# Editing a nanobody against a Flavobacteriaceae HMA domain

The starting design is a 122-residue nanobody with no dependable modelled position on its target, an HMA domain-containing protein from Flavobacteriaceae. All structures here are computed, so every effect on binding is a prediction, not a measurement.

Target sequence, possibly one domain of the protein: MEQLQTITFGVQGNCGMCKSTIEKSVNSVNGVSNSVWESEKKEIEISFNASKTNETAIHNAIAASGYRTDIVPENEEAYKNLPGCCKYTK

Starting nanobody: QVQLVESGGGSVQAGGSLRLSCAASGSDFSINIVGWYRQAPGKQRELVAAIFSDDNTLYADFVKGRFTISRDNAKNTVYLQMNSLKPEDTAVYYCKALVRFRSDPHRLYPYWGQGTQVTVSS

Folding the sequences together gives this model.
């Protein structure tokens, strides 16, 4: 049975390139149907099926792409490999 | 309004144990995700452990099995059991919670506690 949820939480980032990377990493998590990151607010809104995925997997996917969430710090190597315009202040 | 209060810090000799508590007070909310962080003088605040709404946990590499995060949802409290403490664990420990309010059930709101000092002497 589907358990659809929507959540919003903080994710650091600077620009449209950050938006593309963050959303792609979240959208590739099995069970995520949609995600929108807003650069002004530094927040992501995610719609997902809780029977297929969970908040832990979503936070980890964002962190693995080099972006810090409200809870999980970024993967350091992925952060270092981000384009210069995407290197937010840690 | 939500307040997070850490307790359980103090001074202990190397090899000792401490149990930190993070109690959330207020009305019409639930704790969703909680993380413990620490900050030593001159260093950046770093994640120690986190527990998610489904009770999945994450631990920083330096923990190496010495600490255990847990929660008691009936008390809106999260714990960090710290065993085999080392002098390098000396820091102010903070909890951060993402909470969910009944009035806005789709959004998580971040709150920090005030911090509790942990000092480990050799």
């Amino acid at each position: 049975m589907e358990q659809l949820q929507t959540i919003t939480f903080g994710v650091q980032g600077n620009c449209g390139m950050c938006k593309s990377t963050i959303e792609k990493s979240v959208n590739s998590v099995n069970g995520v149907s949609n995600s929108v990151w807003e650069s002004e607010k530094k927040e992501i809104e995610i719609s997902f099926n809780a029977s297929k995925t969970n908040e832990t997997a979503i936070h980890n996917a964002i962190a693995a792409s080099g972006y810090r969430t409200d809870i999980v710090p970024e993967n350091e190597e992925a952060y270092k490999n981000l384009p210069g315009c995407c290197k937010y202040t840690k | 309004q939500v307040q997070l209060v850490e307790s359980g810090g103090g001074s202990v000799q190397a090899g000792g144990s401490l149990r930190l508590s993070c109690a959330a007070s207020g009305s019409d909310f639930s704790i969703n995700i909680v993380g413990w962080y620490r900050q030593a003088p001159g260093k950046q605040r770093e994640l120690v452990a986190a527990i998610f709404s489904d009770d999945n946990t994450l631990y920083a590499d330096f923990v190496k099995g010495r600490f255990t995060i847990s929660r008691d949802n009936a008390k809106n409290t999260v714990y960090l059991q710290m065993n085999s403490l080392k002098p390098e664990d000396t820091a102010v420990y903070y909890c951060k919670a993402l909470v969910r309010f009944r009035s806005d059930p789709h959004r998580l709101y971040p709150y920090w506690g005030q911090g509790t000092q942990v000092t480990v002497s050799s």

Numbering runs sequentially along each chain, without an antibody scheme. Each variant is built on and compared with the reference, the best design so far.

## P110V

With P110V in CDR3, computed binding goes down. Valine frees backbone that proline constrains, but neither version docks reliably, so contacts cannot explain the loss.

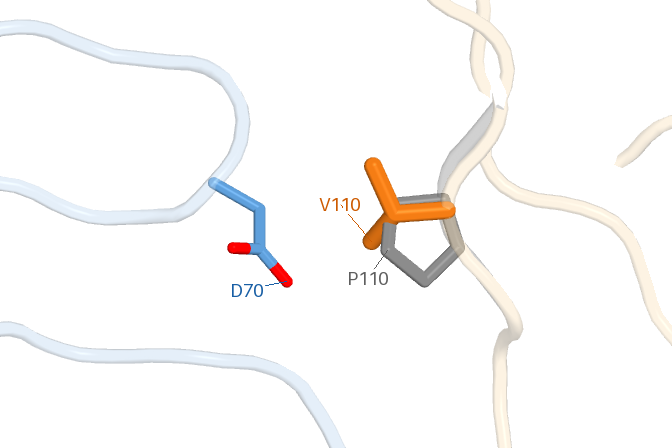
P110V near target D70, with the old side chain gray, the new one orange and target residues blue. Only one of the repeated predictions is pictured each time, with dashes for its possible hydrogen bonds; a bond that most other predictions lack is treated as absent in the text.

## H106S

H106S, also in CDR3, leaves computed binding about level. The variant does settle into a pose, with the serine backbone hydrogen-bonded to the backbone of target T8, on a strand. That bond needs no particular side chain, and the reference stays.

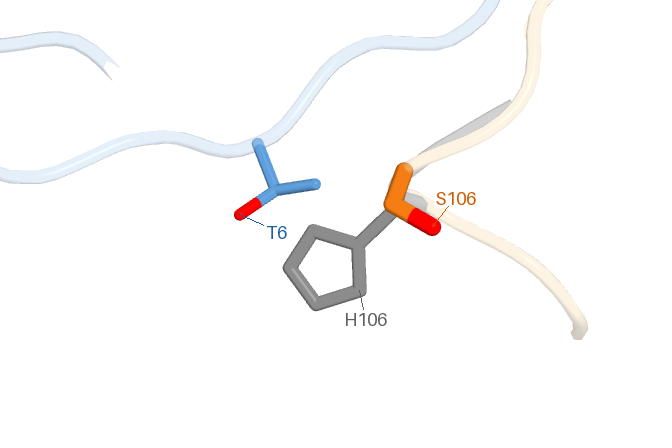
H106S near target T6.

## F52Y and S53Y

The modelled interface deteriorates with F52Y and S53Y together. Both add bulk to CDR2, but the placement remains uncertain and neither can be blamed separately.

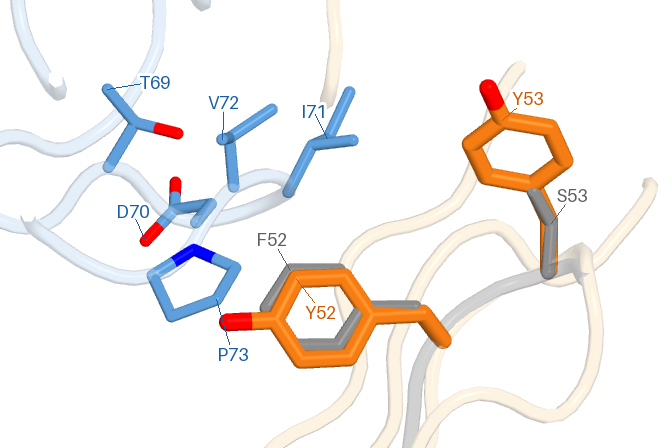
F52Y and S53Y near target T69 through P73, with the old binder laid onto the new pose.

## L98F

L98F lowers computed binding. A rigid ring replaces a branched aliphatic side chain in CDR3, and the nanobody still finds no definite seat.

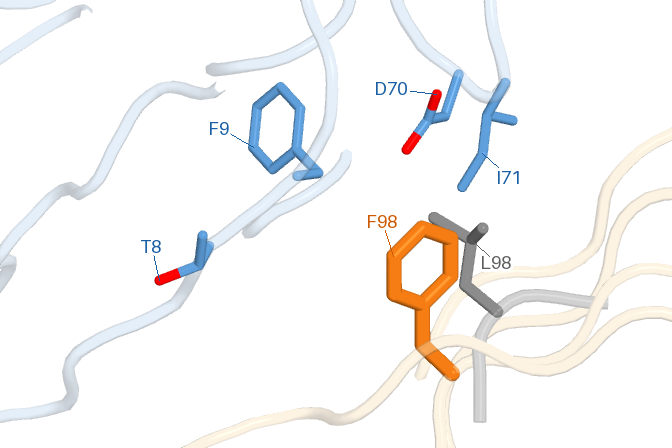
L98F near target T8, F9, D70 and I71.

## L58Y

Computed binding drops with L58Y in CDR2. Tyrosine offers a broader surface and a hydroxyl, yet no trustworthy pose emerges to put either to use.

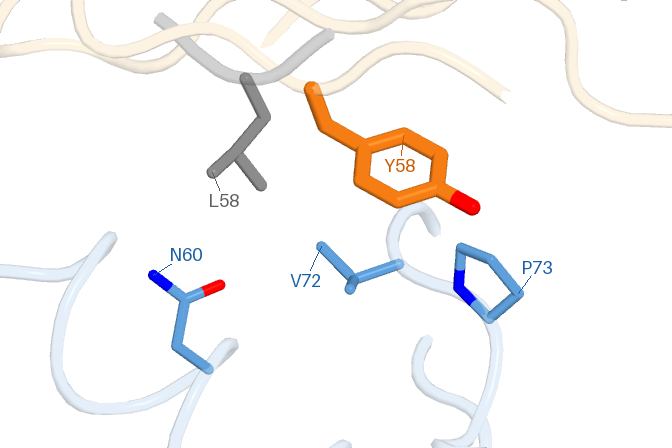
L58Y near target N60, V72 and P73.

## G35D and F52R

Pairing G35D in CDR1 with F52R in CDR2 worsens the modelled interface. Both introduce charge, which is costly to bury unpaired, but with the docking unresolved the cause is unknown.

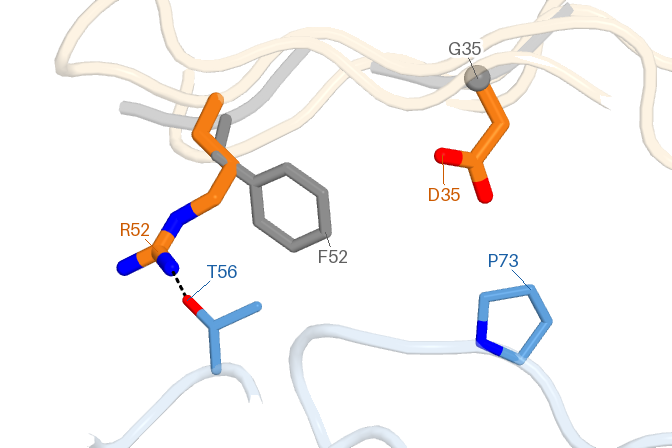
G35D and F52R near target T56 and P73, with the old binder laid onto the new pose.

## K96W

K96W sends computed binding down. The base of CDR3 trades a flexible, charged side chain for a bulky aromatic one, with no reliable contacts to interpret.

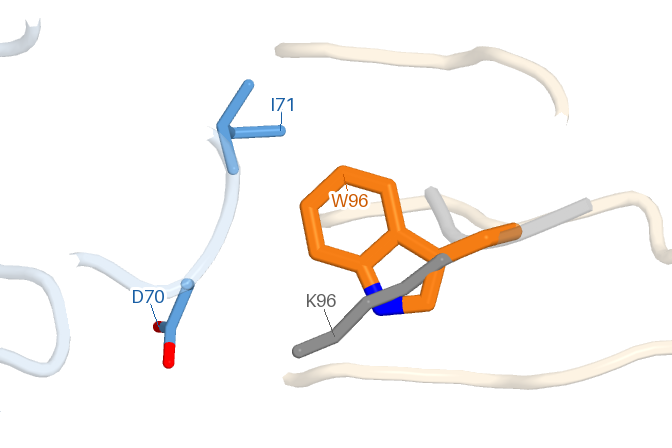
K96W near target D70 and I71.

## G35N

Under G35N, the modelled interface deteriorates and the pose stays uncertain. Asparagine is neutral, so this CDR1 position may simply have little room for a side chain.

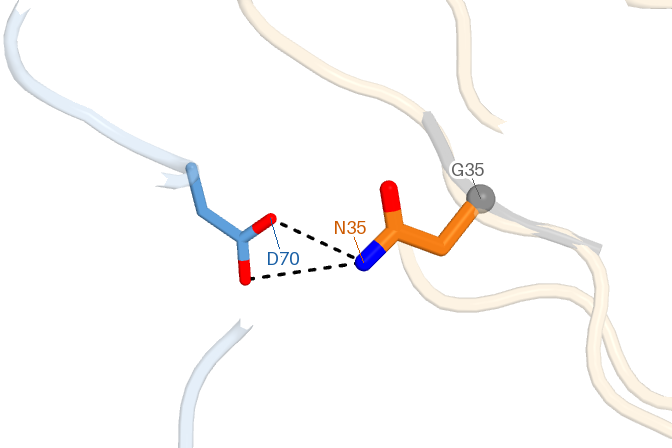
G35N near target D70, with the old binder laid onto the new pose.

## L108F

Computed binding falls with L108F. This CDR3 position stays hydrophobic while growing larger, and no settled pose shows why it fares worse.

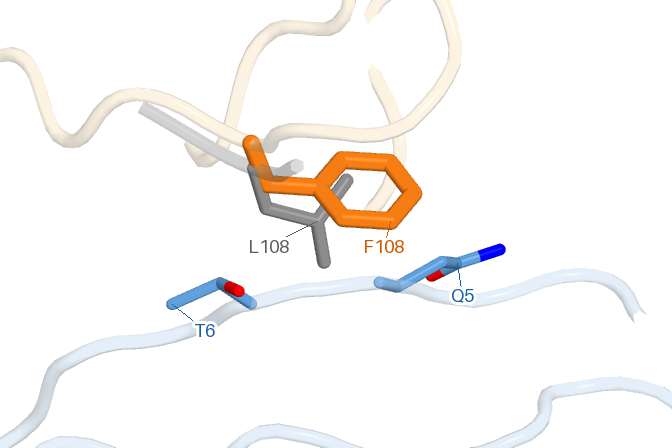
L108F near target Q5 and T6, with the old binder laid onto the new pose.

## I33V

With I33V in CDR1, the modelled interface improves greatly. The nanobody now docks in a defined way, with V33 against I71 in a target loop. Valine keeps isoleucine's branched, hydrophobic character with one carbon fewer, which may let the surfaces fit together. This variant becomes the reference.

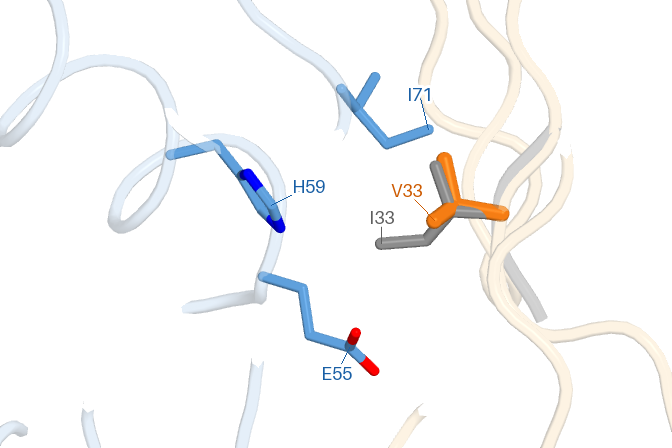
I33V near target E55, H59 and I71.

## R107Y

R107Y brings computed binding down sharply. In the reference, this CDR3 arginine rests on target T8 and forms a salt bridge with target E43, despite the like charge of target K41 nearby. Tyrosine cannot supply that bridge, a likely reason the pose becomes unreliable.

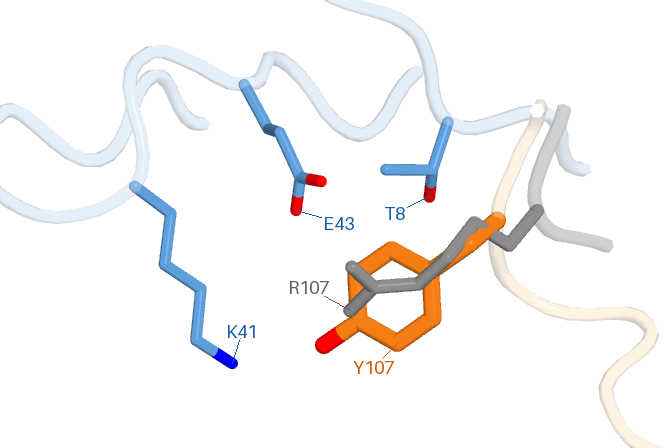
R107Y near target T8, K41 and E43, with the variant laid onto the earlier design's pose.

## L58H and L98F

The modelled interface deteriorates badly with L58H and L98F. Binder L58 had packed against T56 and N60 on a target helix, and binder L98 against target D70 and I71. The defined pose is lost. Flat rings may fit these spots poorly, though the effects cannot be separated.

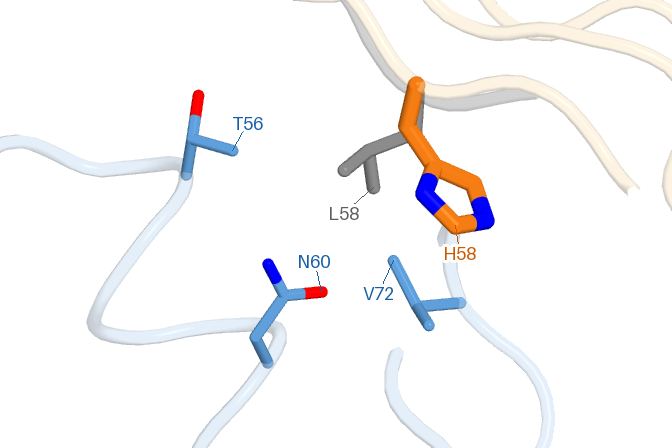
L58H near target T56, N60 and V72, with the variant laid onto the earlier design's pose.

## A50E and L58I

Combining A50E and L58I in CDR2 cuts computed binding steeply. Binder A50 only grazes target I71, so glutamate could force a charge against a hydrophobic side chain. Isoleucine also reshapes the surface that met target T56 and N60. Either might explain why the docking turns uncertain.

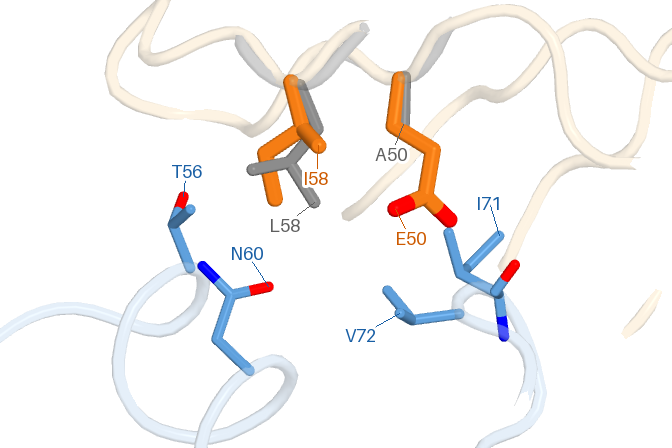
A50E and L58I near target T56, N60, I71 and V72, with the variant laid onto the earlier design's pose.

## N32K

Computed binding goes far down with N32K in CDR1. The asparagine hydrogen-bonds to E55 on the target helix. Lysine looks like a natural partner for glutamate, yet no dependable pose survives, suggesting that reach and geometry matter more here than opposite charge.

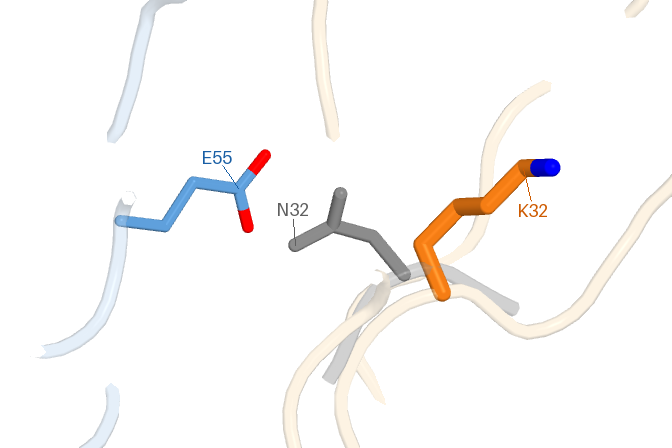
N32K near target E55.

## L108T

L108T worsens the modelled interface, though a defined pose remains. Threonine keeps the backbone pairing with target T8 and adds a hydrogen bond to that backbone, but gives up leucine's packing on target F9. Elsewhere, binder R100 gains a salt bridge with target E55, while binder H106 loses a hydrogen bond to the backbone of target T6. The new polar contacts apparently fail to repay these losses.

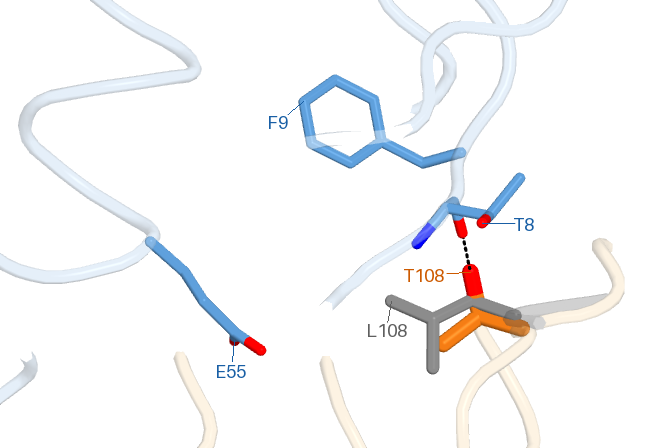
L108T near target T8, F9 and E55.

## N56T and R100V

Together, N56T in CDR2 and R100V in CDR3 cause a large fall in computed binding. Binder N56 only brushes target N54 and T56, and binder R100 only brushes target I7 and E55. Such light contacts do not explain why the pose is lost.

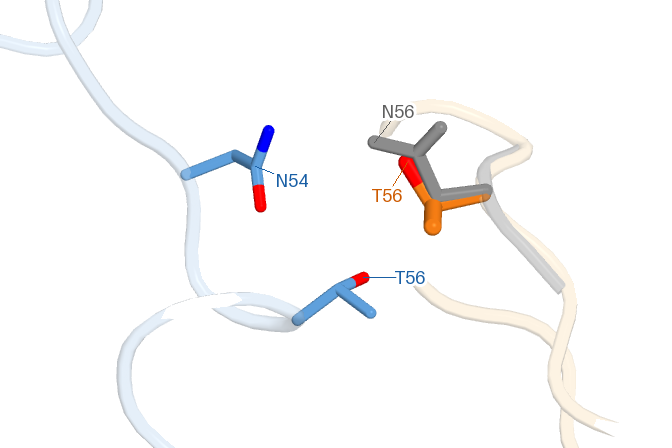
Binder N56T near target N54 and T56, with the variant laid onto the earlier design's pose.

## F52Y and L98F

With F52Y and L98F, the modelled interface deteriorates severely. Binder F52 had lain against target E55, T56 and H59, and binder L98 against target D70 and I71. Both side chains grow and the docking becomes unreliable, perhaps through crowding. L98F was unfavorable alone on the starting design, so tyrosine need not be responsible.

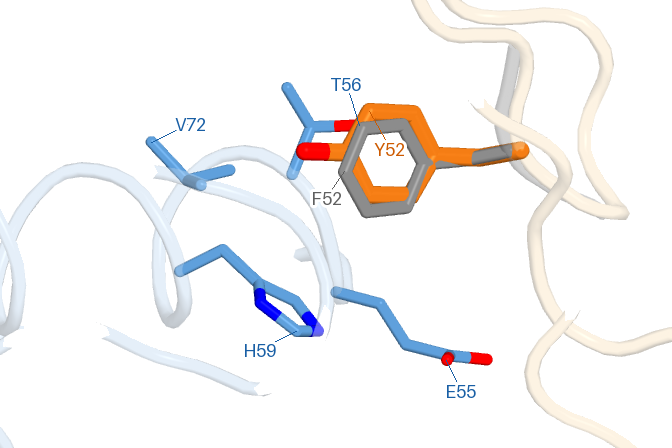
F52Y near target E55, T56, H59 and V72, with the variant laid onto the earlier design's pose.

## F52G and R102L

Computed binding goes up substantially with F52G and R102L. Where phenylalanine packed on the target helix, glycine makes only glancing contact with E55 and T56. Position 102, in CDR3, has no persistent target contact before or after. Binder N32 and V33 gain packing on target E55, and framework L47 on target V72, while binder L108 loses its packing on target F9.

Removing the ring may let the nanobody settle closer, but neither edit is tested alone, so they share the credit. Both are carried forward.

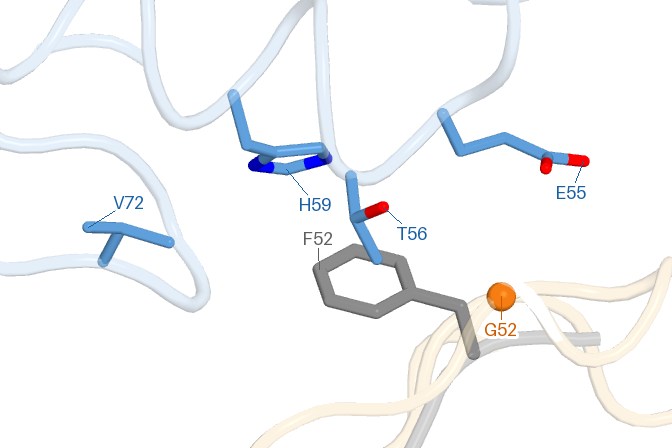
F52G near target E55, T56, H59 and V72.

## The resulting design

The best design overall carries I33V, F52G and R102L. Its computed binding is far above the start's, and its interface is predicted with confidence.

Final nanobody: QVQLVESGGGSVQAGGSLRLSCAASGSDFSINVVGWYRQAPGKQRELVAAIGSDDNTLYADFVKGRFTISRDNAKNTVYLQMNSLKPEDTAVYYCKALVRFLSDPHRLYPYWGQGTQVTVSS

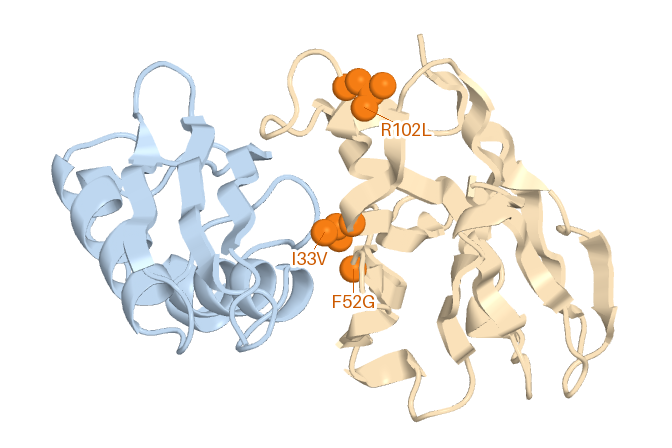
The whole final complex, with the target pale blue, the binder pale orange and side chains that differ from the start as orange spheres.

## What this target wants

At the target's D70–P73 loop, the predictions favor compact hydrophobic side chains flanked by hydrogen-bond donors. Binder V33, L98 and K96 pack on I71, and L47 covers V72 and P73. Framework Y37 bonds to the backbone of I71, and K96 to that of D70.

At the target helix, they favor short polar groups and little bulk. Binder N32 and S53 hydrogen-bond to E55, L58 rests on T56, and N56 meets the adjacent N54. Glycine suits binder position 52, at least alongside L102.

Along the target strands, they favor backbone pairing supported by side chains. Binder H106 and L108 both bond to the backbone of T8 while packing on T6 and I7 respectively, and R107 supplies a positive charge for E43.

The predictions argue against lysine at binder position 32, tyrosine at 107 and threonine or phenylalanine at 108. They also discourage enlarging G35 or placing aromatics at 58, 96 or 98, though that evidence comes from uncertain poses or paired edits. Overall, they favor close fit over added bulk.